The target is the Immunity protein 63 domain-containing protein from Pseudomonas, or possibly one domain of it.

Target sequence: MEINSGEFDYVCSERGFEIYRRRTASLDELLYWIISSVAFKLASDYELANRIFGVDSRRLIFSKYISILGQVNEEWEKKASDEVKLILINAPYSDA

Starting antibody Fv, numbered sequentially along each chain: VH: EVQLQQSGAELVKPGASVKLSCTASGFTITFSYMHWVKQRPEQGLEWIGRIIPRFGVTRYDPKFQGKATITADTSSNSAYLQVSSLTSEDTAVYYCARSKPGGYAMDYWGQGTSVTVSS VL: DIQMTQTTSSLSASLGDRVTISCRASQDVEIALNWYQQKPDGTVKLLIYYAKKLQSGVPSRFSGSGSGTDYSLTISNLEQEDVATYFCQQGYSQLLTFGGGTKLEIK

This is the structural model for those sequences.
């Protein structure tokens, strides 16, 4: 986390290389970005351990992702659900 | 029209690093699975790893852990591969690709970038 | 990790032939098996995904079959443009792996 001119920068780095950067003045939004990235990694690991034959992996990933965020913050659960809806508009589920 | 345009050929010295780019058009990489694949001369395809740009979540084959770094810049709609501590073993063509999420089928590929490591 | 084996590294056939390329996984990959064509110029395209689904724009003379650990790509009515190397790839594991490839030539 970096703080510049009354704003927060969320910086994701790996082995000293910056992967991405976002800027916000809202602490809640900063925390959402941090926690949502962790939640998505956990949901992805969960799906890989619990794969369902012939099913779009995102069904389990998104369900678990939203659930994890809902355990932390009700508003974040809704934000994640809304984001997933936007993703699915452009890339609907596709089972085998 | 979906396209993945990769940066040009690289001639580099051992011990150096190289950073390859892959720019998408016809779709936004933000919510896509973006992969990098290595092919040594006269050899098969090797999966290096992938990134999900929205979340910054990466996954690598253990063989490339510490050697390769995958990044993305959603504002330029580009993914990157950095290969460090270059040796002759790193001489290869490197491809970027987008995959479908459910079975990781790579439905669109870049044209490949040739990297030659020579002393 | 999951090893993918294509025992035939090179295959020679005639125009109009029906050819079958085999791929075996070291464990059940539950139809998360994809096929790719790499042309001599290096161009790579997806042909088949989920073992048997034809990718958009791919000629219907390409088909996939199999389940569990054993999968096949079939090219019916072989054409000159099918000269390429064919790779299988599993998408079951978080660590994706490719088969060694089968180079197809026309005699």
């Amino acid at each position: 986390m970096e703080i510049n001119s009354g704003e927060f920068d969320y910086v994701c780095s790996e082995r000293g290389f910056e992967i991405y950067r976002r800027r916000t003045a809202s602490l809640d939004e900063l925390l959402y970005w941090i926690i949502s990235s962790v939640a998505f990694k956990l949901a992805s690991d969960y799906e890989l351990a619990n794969r369902i034959f012939g099913v779009d992996s995102r069904r389990l990933i998104f369900s678990k992702y939203i659930s994890i965020l809902g355990q932390v913050n009700e508003e974040w659960e809704k934000k994640a659900s809304d984001e997933v809806k936007l993703i699915l508009i452009n890339a609907p589920y596709s089972d085998a | 029209e979906v396209q993945l345009q990769q940066s040009g050929a690289e001639l580099v010295k051992p011990g150096a690093s190289v950073k390859l780019s892959c720019t998408a058009s016809g779709f936004t990489i933000t919510f896509s699975y973006m992969h990098w694949v290595k092919q040594r001369p006269e050899q098969g395809l090797e999966w290096i790893g992938r990134i999900i740009p929205r979340f910054g979540v990466t996954r690598y084959d253990p063989k490339f852990q510490g050697k390769a770094t995958i990044t993305a810049d959603t504002s330029s709609n580009s993914a990157y591969l950095q290969v460090s501590s270059l040796t002759s073993e790193d001489t290869a063509v490197y491809y970027c690709a987008r995959s479908k999420p459910g079975g990781y089928a790579m439905d669109y590929w870049g044209q490949g970038t040739s990297v030659t490591v020579s002393s | 990790d999951i090893q993918m084996t294509q025992t035939t590294s090179s295959l020679s056939a005639s125009l109009g032939d029906r050819v079958t390329i085999s791929c075996r996984a070291s464990q059940d990959v539950e139809i998360a098996l994809n096929w790719y064509q790499q042309k001599p110029d290096g161009t790579v395209k997806l042909l088949i995904y989920y073992a048997k689904k034809l990718q958009s724009g791919v000629p219907s003379r390409f088909s996939g079959s199999g389940s569990g650990t054993d999968y096949s790509l079939t090219i019916s009515n072989l054409e000159q443009e099918d000269v390429a190397t064919y790779f299988c790839q599993q998408g079951y594991s978080q660590l994706l792996t490719f088969g060694g490839g089968t180079k197809l030539e026309i005699k």

All structures and binding changes described here are computational predictions, not experimental observations.

The predicted binding outcome for heavy-chain F55D, with the starting design as the point of comparison, is a loss. The phenylalanine, in CDR-H2, lies against target S37, F40 and Y65, whereas the aspartate variant cannot be placed on the target with confidence. A small, charged side chain is probably a poor partner for this largely aromatic patch.

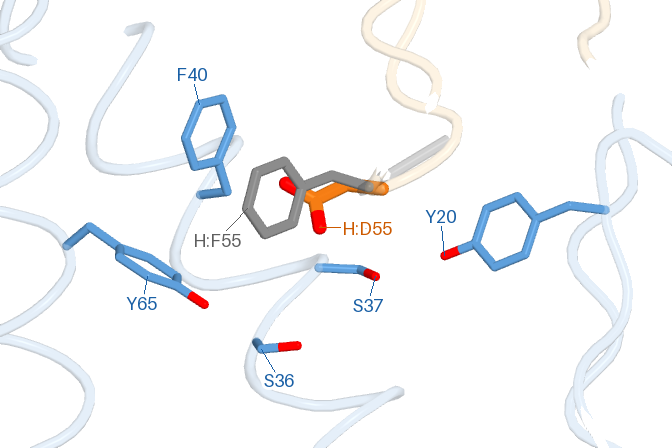
Heavy-chain F55D, laid onto the earlier pose, is shown near target S37, F40 and Y65, with the old side chain gray, the new one orange and target residues blue. These views use one predicted model apiece and draw its polar contacts as dashes; the text follows the consensus of the predictions, so the two can differ.

For the variant combining heavy-chain R54L with light-chain Y50V and Y92D, binding to the target probably deteriorates. In the starting design, heavy-chain R54 forms a salt bridge with target E83, light-chain Y50 rests on target A96, and the backbone of light-chain Y92 hydrogen-bonds to target R51. Leucine cannot form that salt bridge, and valine has less reach than tyrosine. However, the variant has no reliable pose, and the loss cannot be assigned to any one substitution.

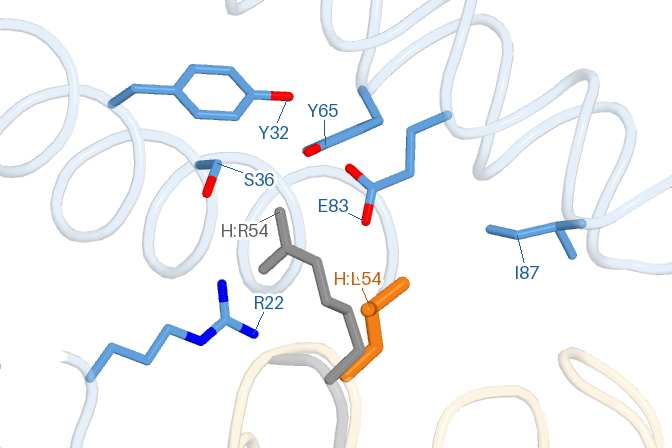
Heavy-chain R54L is laid onto the earlier pose beside target R22, S36 and E83.

Incorporating light-chain K53L is predicted to reduce affinity. This CDR-L2 lysine meets the target's C-terminus, hydrogen-bonding to the backbone of D95 and lying against A96. The leucine variant's placement is uncertain, but a shorter side chain with neither a charge nor a hydrogen-bond donor plausibly suits this acidic end of the target less well. The starting design remains the best design so far.

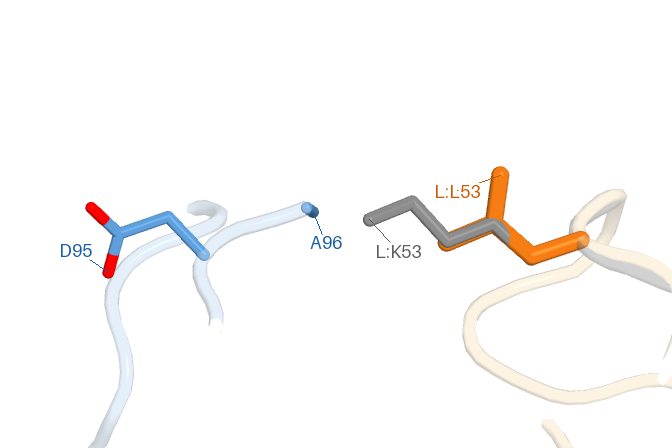
Light-chain K53L is laid onto the earlier pose beside target D95 and A96.

The candidate with heavy-chain G56Y and light-chain G91N is modelled as a better binder than the starting design, and both substitutions are carried forward. In CDR-H2, the glycine only grazes target C12 and I19, while the tyrosine packs against these and Y20. In CDR-L3, the asparagine retains the glycine's backbone hydrogen bond to target R51. CDR-H3 also adjusts: heavy-chain P101 trades its contact with target R58 for A91, and heavy-chain G102 takes over its backbone hydrogen bond to target S57. This comparison alone cannot separate the two substitutions.

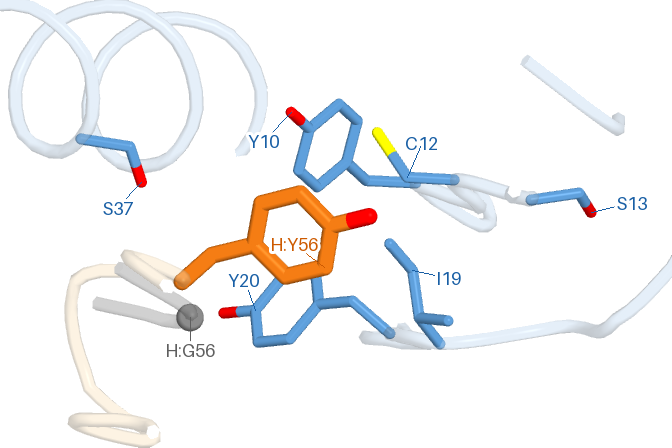
Heavy-chain G56Y is shown with target C12, I19 and Y20.

For the light-chain Y50R variant, we would expect binding to be weaker than that of the best design so far. The CDR-L2 tyrosine lies against target A96, but the arginine finds no stable partner. The pose shifts, and light-chain Y92 loses its contact with target F53. A flat ring may seat this edge of the interface better than a flexible, charged side chain, so the tyrosine stays.

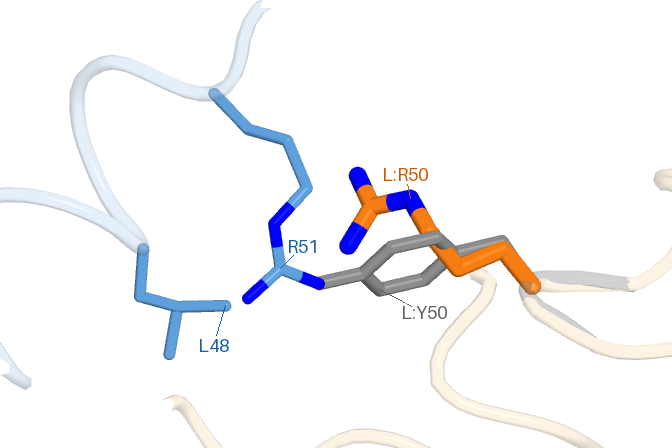
Light-chain Y50R is shown near target L48 and R51, with the old binder laid onto the new pose.

The computed binding outcome for heavy-chain Y56G, relative to the best design so far, is essentially neutral. Restoring glycine reduces the packing on target C12, I19 and Y20 to a glancing touch, while the framework residue heavy-chain T69 gains contact with target F17. The ring's packing therefore seems dispensable, which points to light-chain G91N as the likelier source of the earlier gain, although its own contacts do not explain why. With no improvement from the reversion, Y56 is retained.

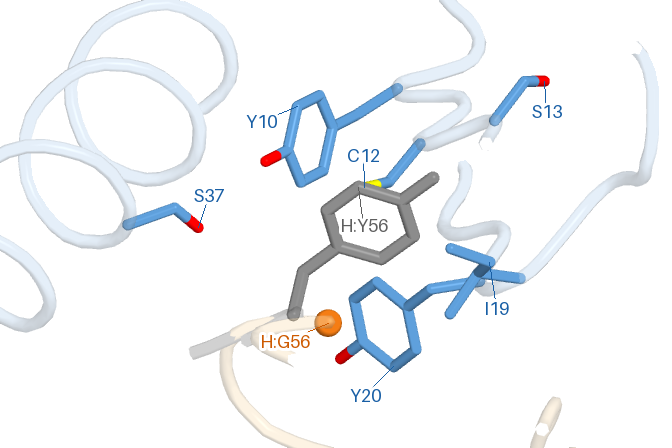
Heavy-chain Y56G is shown with target C12, I19 and Y20.

For the variant carrying heavy-chain Y33I and Y56E with light-chain E30I, binding probably deteriorates sharply. Beforehand, heavy-chain Y33 in CDR-H1 brushes target F40 and S44, heavy-chain Y56 packs on target C12, I19 and Y20, and light-chain E30 in CDR-L1 lies against target F53. No dependable pose emerges afterwards. Removing the ring at position 56 was tolerated alone, so the cause may be the new charge there, either isoleucine, or their combination.

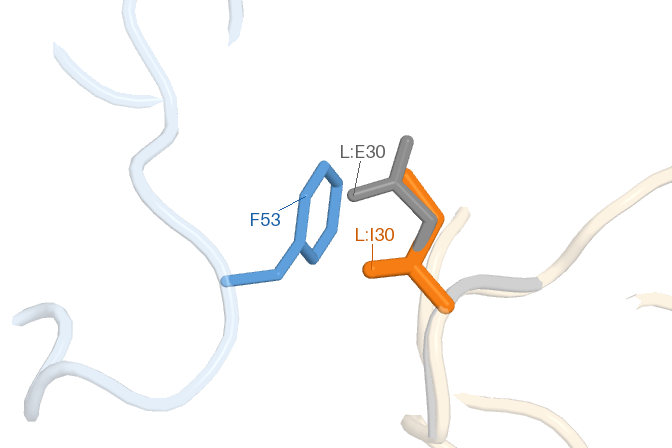
Light-chain E30I is laid onto the earlier pose beside target F53.

Incorporating heavy-chain F55V is expected to reduce affinity greatly. In the best design so far, the phenylalanine packs against target F40 and Y65 while its backbone hydrogen-bonds to target S37. The valine variant's contacts cannot be assigned with confidence. Valine is nonpolar, unlike the aspartate tried earlier, but is probably too short to replace the ring between these aromatic residues.

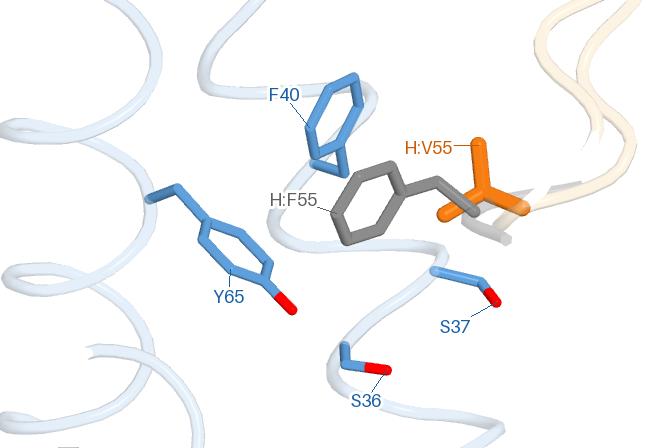
Heavy-chain F55V is shown with target S36, S37, F40 and Y65.

The heavy-chain G102N variant is predicted to be a better binder than the best design so far, and takes its place. The CDR-H3 glycine offers only a backbone hydrogen bond to target S57. Asparagine keeps this, packs against target D56 and uses its side chain to hydrogen-bond to the backbone of target S94. Heavy-chain P101 and T69 also gain hydrogen bonds, to target R58 and R15 respectively. The small amide appears well suited to bridging the target's loop around D56 and its C-terminal tail.

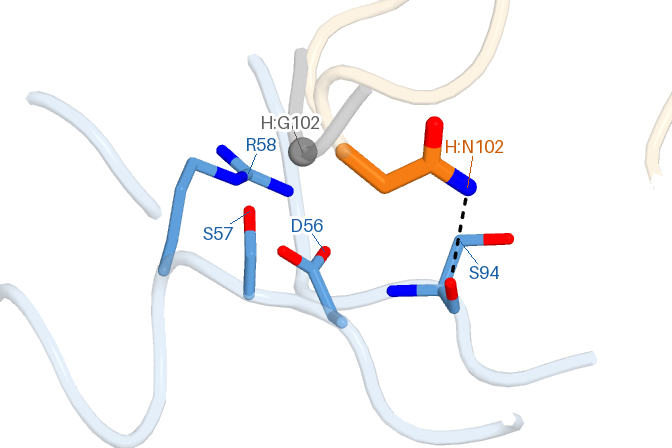
Heavy-chain G102N is shown with target D56, S57, R58 and S94.

For the heavy-chain S99D variant, we would expect binding to be stronger than that of the best design so far, and the substitution is kept. Neither serine nor aspartate at this CDR-H3 position makes a lasting contact with the target. Elsewhere, heavy-chain Y104 gains a hydrogen bond to the backbone of target D56, light-chain Y50 gains packing on target F53, and light-chain Y92 loses its backbone hydrogen bond to target R51. The benefit may be indirect, arising from the shape of CDR-H3, but the contacts do not establish a mechanism.

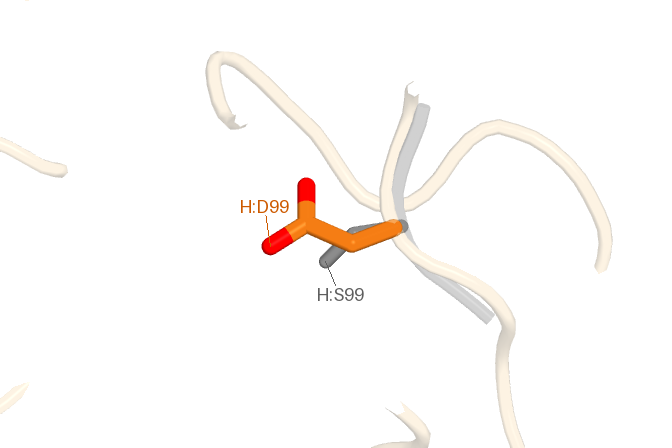
Heavy-chain S99D is shown with no target residue close enough to be drawn.

The predicted binding outcome for heavy-chain F31D together with light-chain A32M, against the best design so far, is a large loss. Heavy-chain F31, in CDR-H1, rests on the target helix bearing E83 and I87, and light-chain A32, in CDR-L1, sits against target F53. The variant cannot be positioned reliably. Aspartate would replace a nonpolar ring with a negative charge beside target E83, and methionine might crowd target F53; either could be responsible.

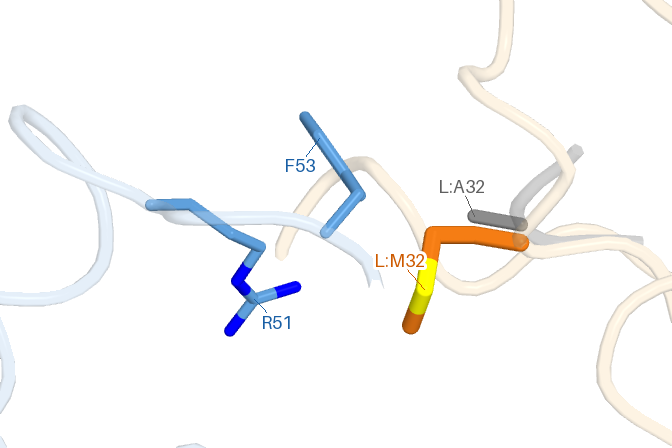
Light-chain A32M is laid onto the earlier pose beside target R51 and F53.

For the heavy-chain F55L variant, binding probably deteriorates severely. The phenylalanine's packing on target F40 and Y65 and its backbone hydrogen bond to target S37 give way to an uncertain pose. Leucine is hydrophobic and closer to phenylalanine in size than valine is, so its poor showing suggests that the flat aromatic shape matters as well.

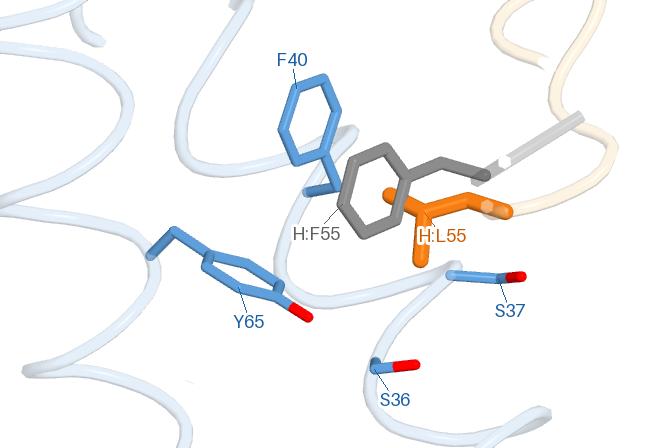
Heavy-chain F55L is shown with target S36, S37, F40 and Y65.

Incorporating heavy-chain R54F, P101F and Y104W together is predicted to reduce affinity substantially. At position 54, phenylalanine packs on target E83 and I87 and removes a like-charge approach to target R22, but forfeits the arginine's salt bridge to E83 and hydrogen bond to S36. At position 101, it exchanges proline's contact with target A91 for packing on F40, R58, F62 and I87, keeping the backbone hydrogen bond to R58. At position 104, tyrosine hydrogen-bonds to the backbone of target G54, V55 and D56 and packs on V55 and A96, whereas tryptophan only skims V55, D56 and S94. Heavy-chain F55 also loses its hydrogen bond to target S37. The added aromatic packing apparently fails to offset what is disturbed, though no single substitution can be blamed.

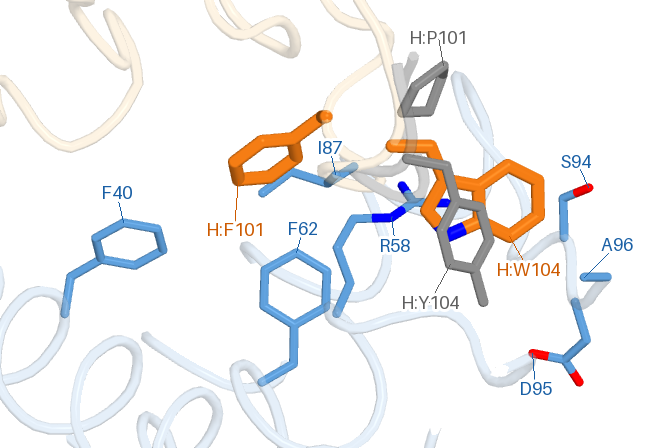
Heavy-chain Y104W and P101F are shown with target F40, R58, F62, I87, S94, D95 and A96.

The heavy-chain F55I variant is modelled as a much worse binder than the best design so far. Where phenylalanine engages target S37, F40 and Y65, isoleucine yields no trustworthy arrangement. Aspartate, valine, leucine and isoleucine all lack the ring and all fare worse, which supports the inference that this site needs an aromatic face.

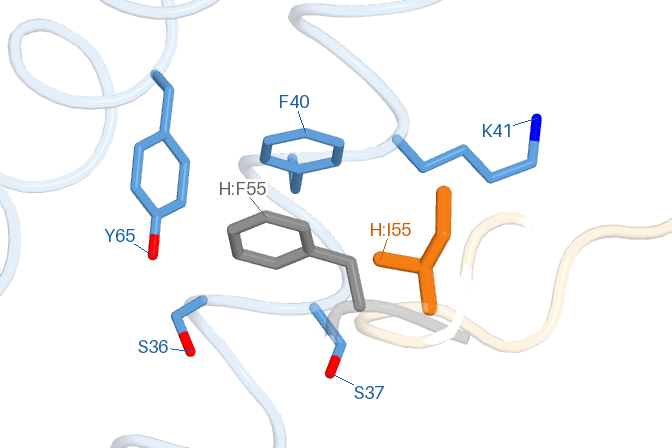
Heavy-chain F55I is shown with target S37, F40, K41 and Y65.

For the heavy-chain Y104F variant, we would expect binding to be stronger than that of the best design so far, and it is carried forward. Removing the hydroxyl in CDR-H3 gives up the hydrogen bonds to the backbone of target G54, V55 and D56. The ring now packs against those residues as well as D95 and A96, while light-chain A32 loses contact with target F53. A buried hydroxyl must repay the cost of leaving water, and a snug nonpolar ring may be the better bargain here. The poor contact made by tryptophan suggests that size also matters.

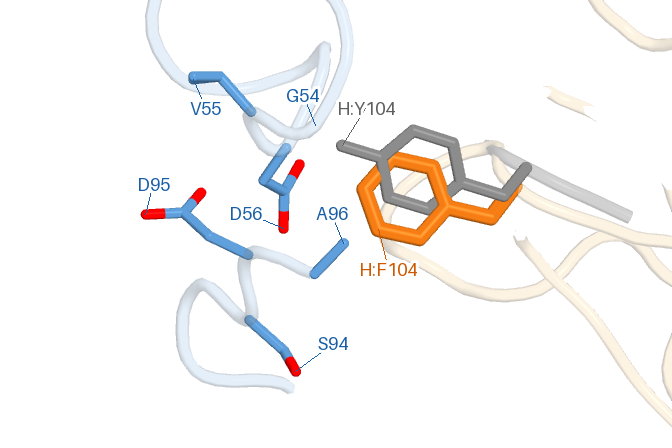
Heavy-chain Y104F is shown with target G54, V55, D56, D95 and A96.

The computed binding outcome for light-chain Y92N, compared with the best design so far, is no appreciable change. The CDR-L3 tyrosine lies against target F53, whereas asparagine only brushes target R51. This ring seems to contribute little, perhaps because light-chain E30 and Y50 also cover target F53. The substitution is not adopted.

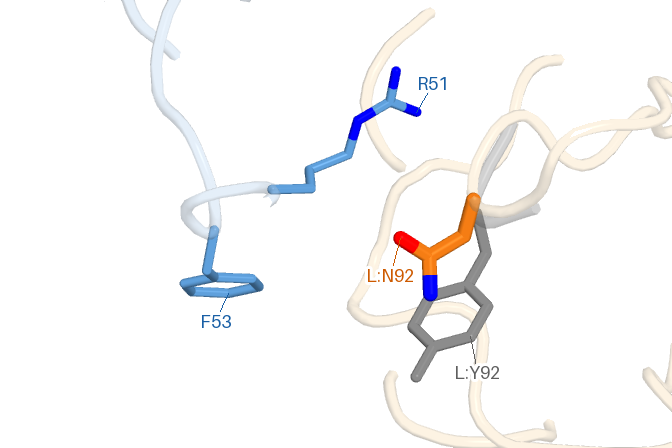
Light-chain Y92N is shown with target R51 and F53.

For the variant combining heavy-chain F31W and Y56R with light-chain I31M, binding probably improves, and all three are kept. Tryptophan preserves the phenylalanine's packing on target E83 and I87 and extends to F62. Arginine leaves the tyrosine's partners, target I19 and Y20, to lie against W33 and hydrogen-bond to S37. Neither residue at light-chain position 31 contacts the target steadily. Heavy-chain F55 gains packing on target S36, while heavy-chain F104 loses contact with target D56 and light-chain Y50 loses a hydrogen bond to the backbone of target G54. The larger ring and the arginine's new contacts are both plausible contributors, but their effects are not isolated.

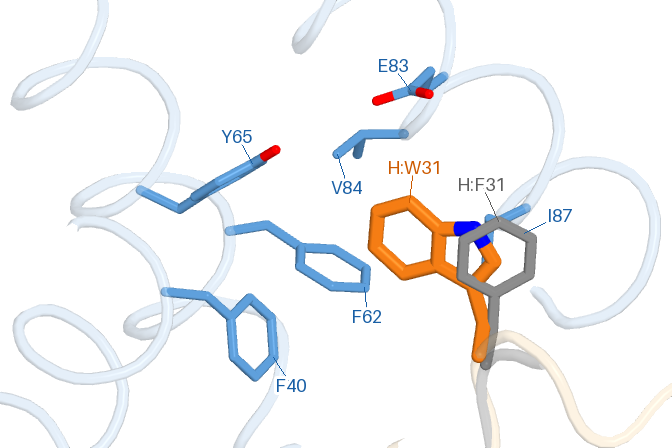
Heavy-chain F31W is shown with target F40, F62, Y65, E83 and I87.

This candidate is the best overall, with a confidently modelled interface and far stronger predicted binding than the starting design. It differs from the start by heavy-chain F31W, G56R, S99D, G102N and Y104F and light-chain I31M and G91N.

Final design: VH: EVQLQQSGAELVKPGASVKLSCTASGFTITWSYMHWVKQRPEQGLEWIGRIIPRFRVTRYDPKFQGKATITADTSSNSAYLQVSSLTSEDTAVYYCARDKPNGFAMDYWGQGTSVTVSS VL: DIQMTQTTSSLSASLGDRVTISCRASQDVEMALNWYQQKPDGTVKLLIYYAKKLQSGVPSRFSGSGSGTDYSLTISNLEQEDVATYFCQQNYSQLLTFGGGTKLEIK

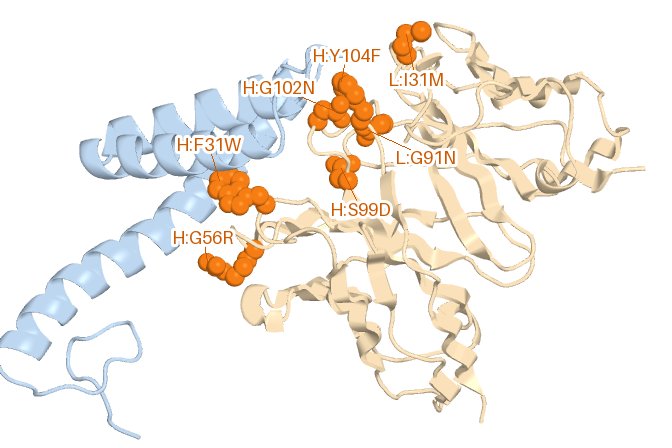
The final complex is shown with the target pale blue, the binder pale orange and the side chains that differ from the start as orange spheres.

On the target's helical face, the predictions most clearly favor phenylalanine at heavy-chain 55, against target F40 and Y65. They are also consistent with a large aromatic residue at heavy-chain 31, over target F62, E83 and I87, and with arginines at heavy-chain 54 and 56, reaching target E83, S36, S37 and W33, although these preferences rest on combined substitutions. Heavy-chain I52, V57 and R59 meet target F40, K41 and D45 respectively, but were never varied.

At the target's loop and C-terminal tail, the predictions favor a small amide at heavy-chain 102 to bridge target D56, S57 and S94, and a plain phenyl ring at heavy-chain 104 against target G54, V55, D95 and A96. They also favor light-chain Y50 and K53 beside target A96. Heavy-chain D99 and probably light-chain N91 help for reasons the contacts leave unclear, while tyrosine appears dispensable at heavy-chain 56 and light-chain 92. The predictions argue against aliphatic or acidic residues at heavy-chain 55, arginine at light-chain 50 and leucine at light-chain 53. Less certainly, they discourage giving up the salt bridge to target E83, placing an acidic side chain beside that residue, or adding several bulky rings at once.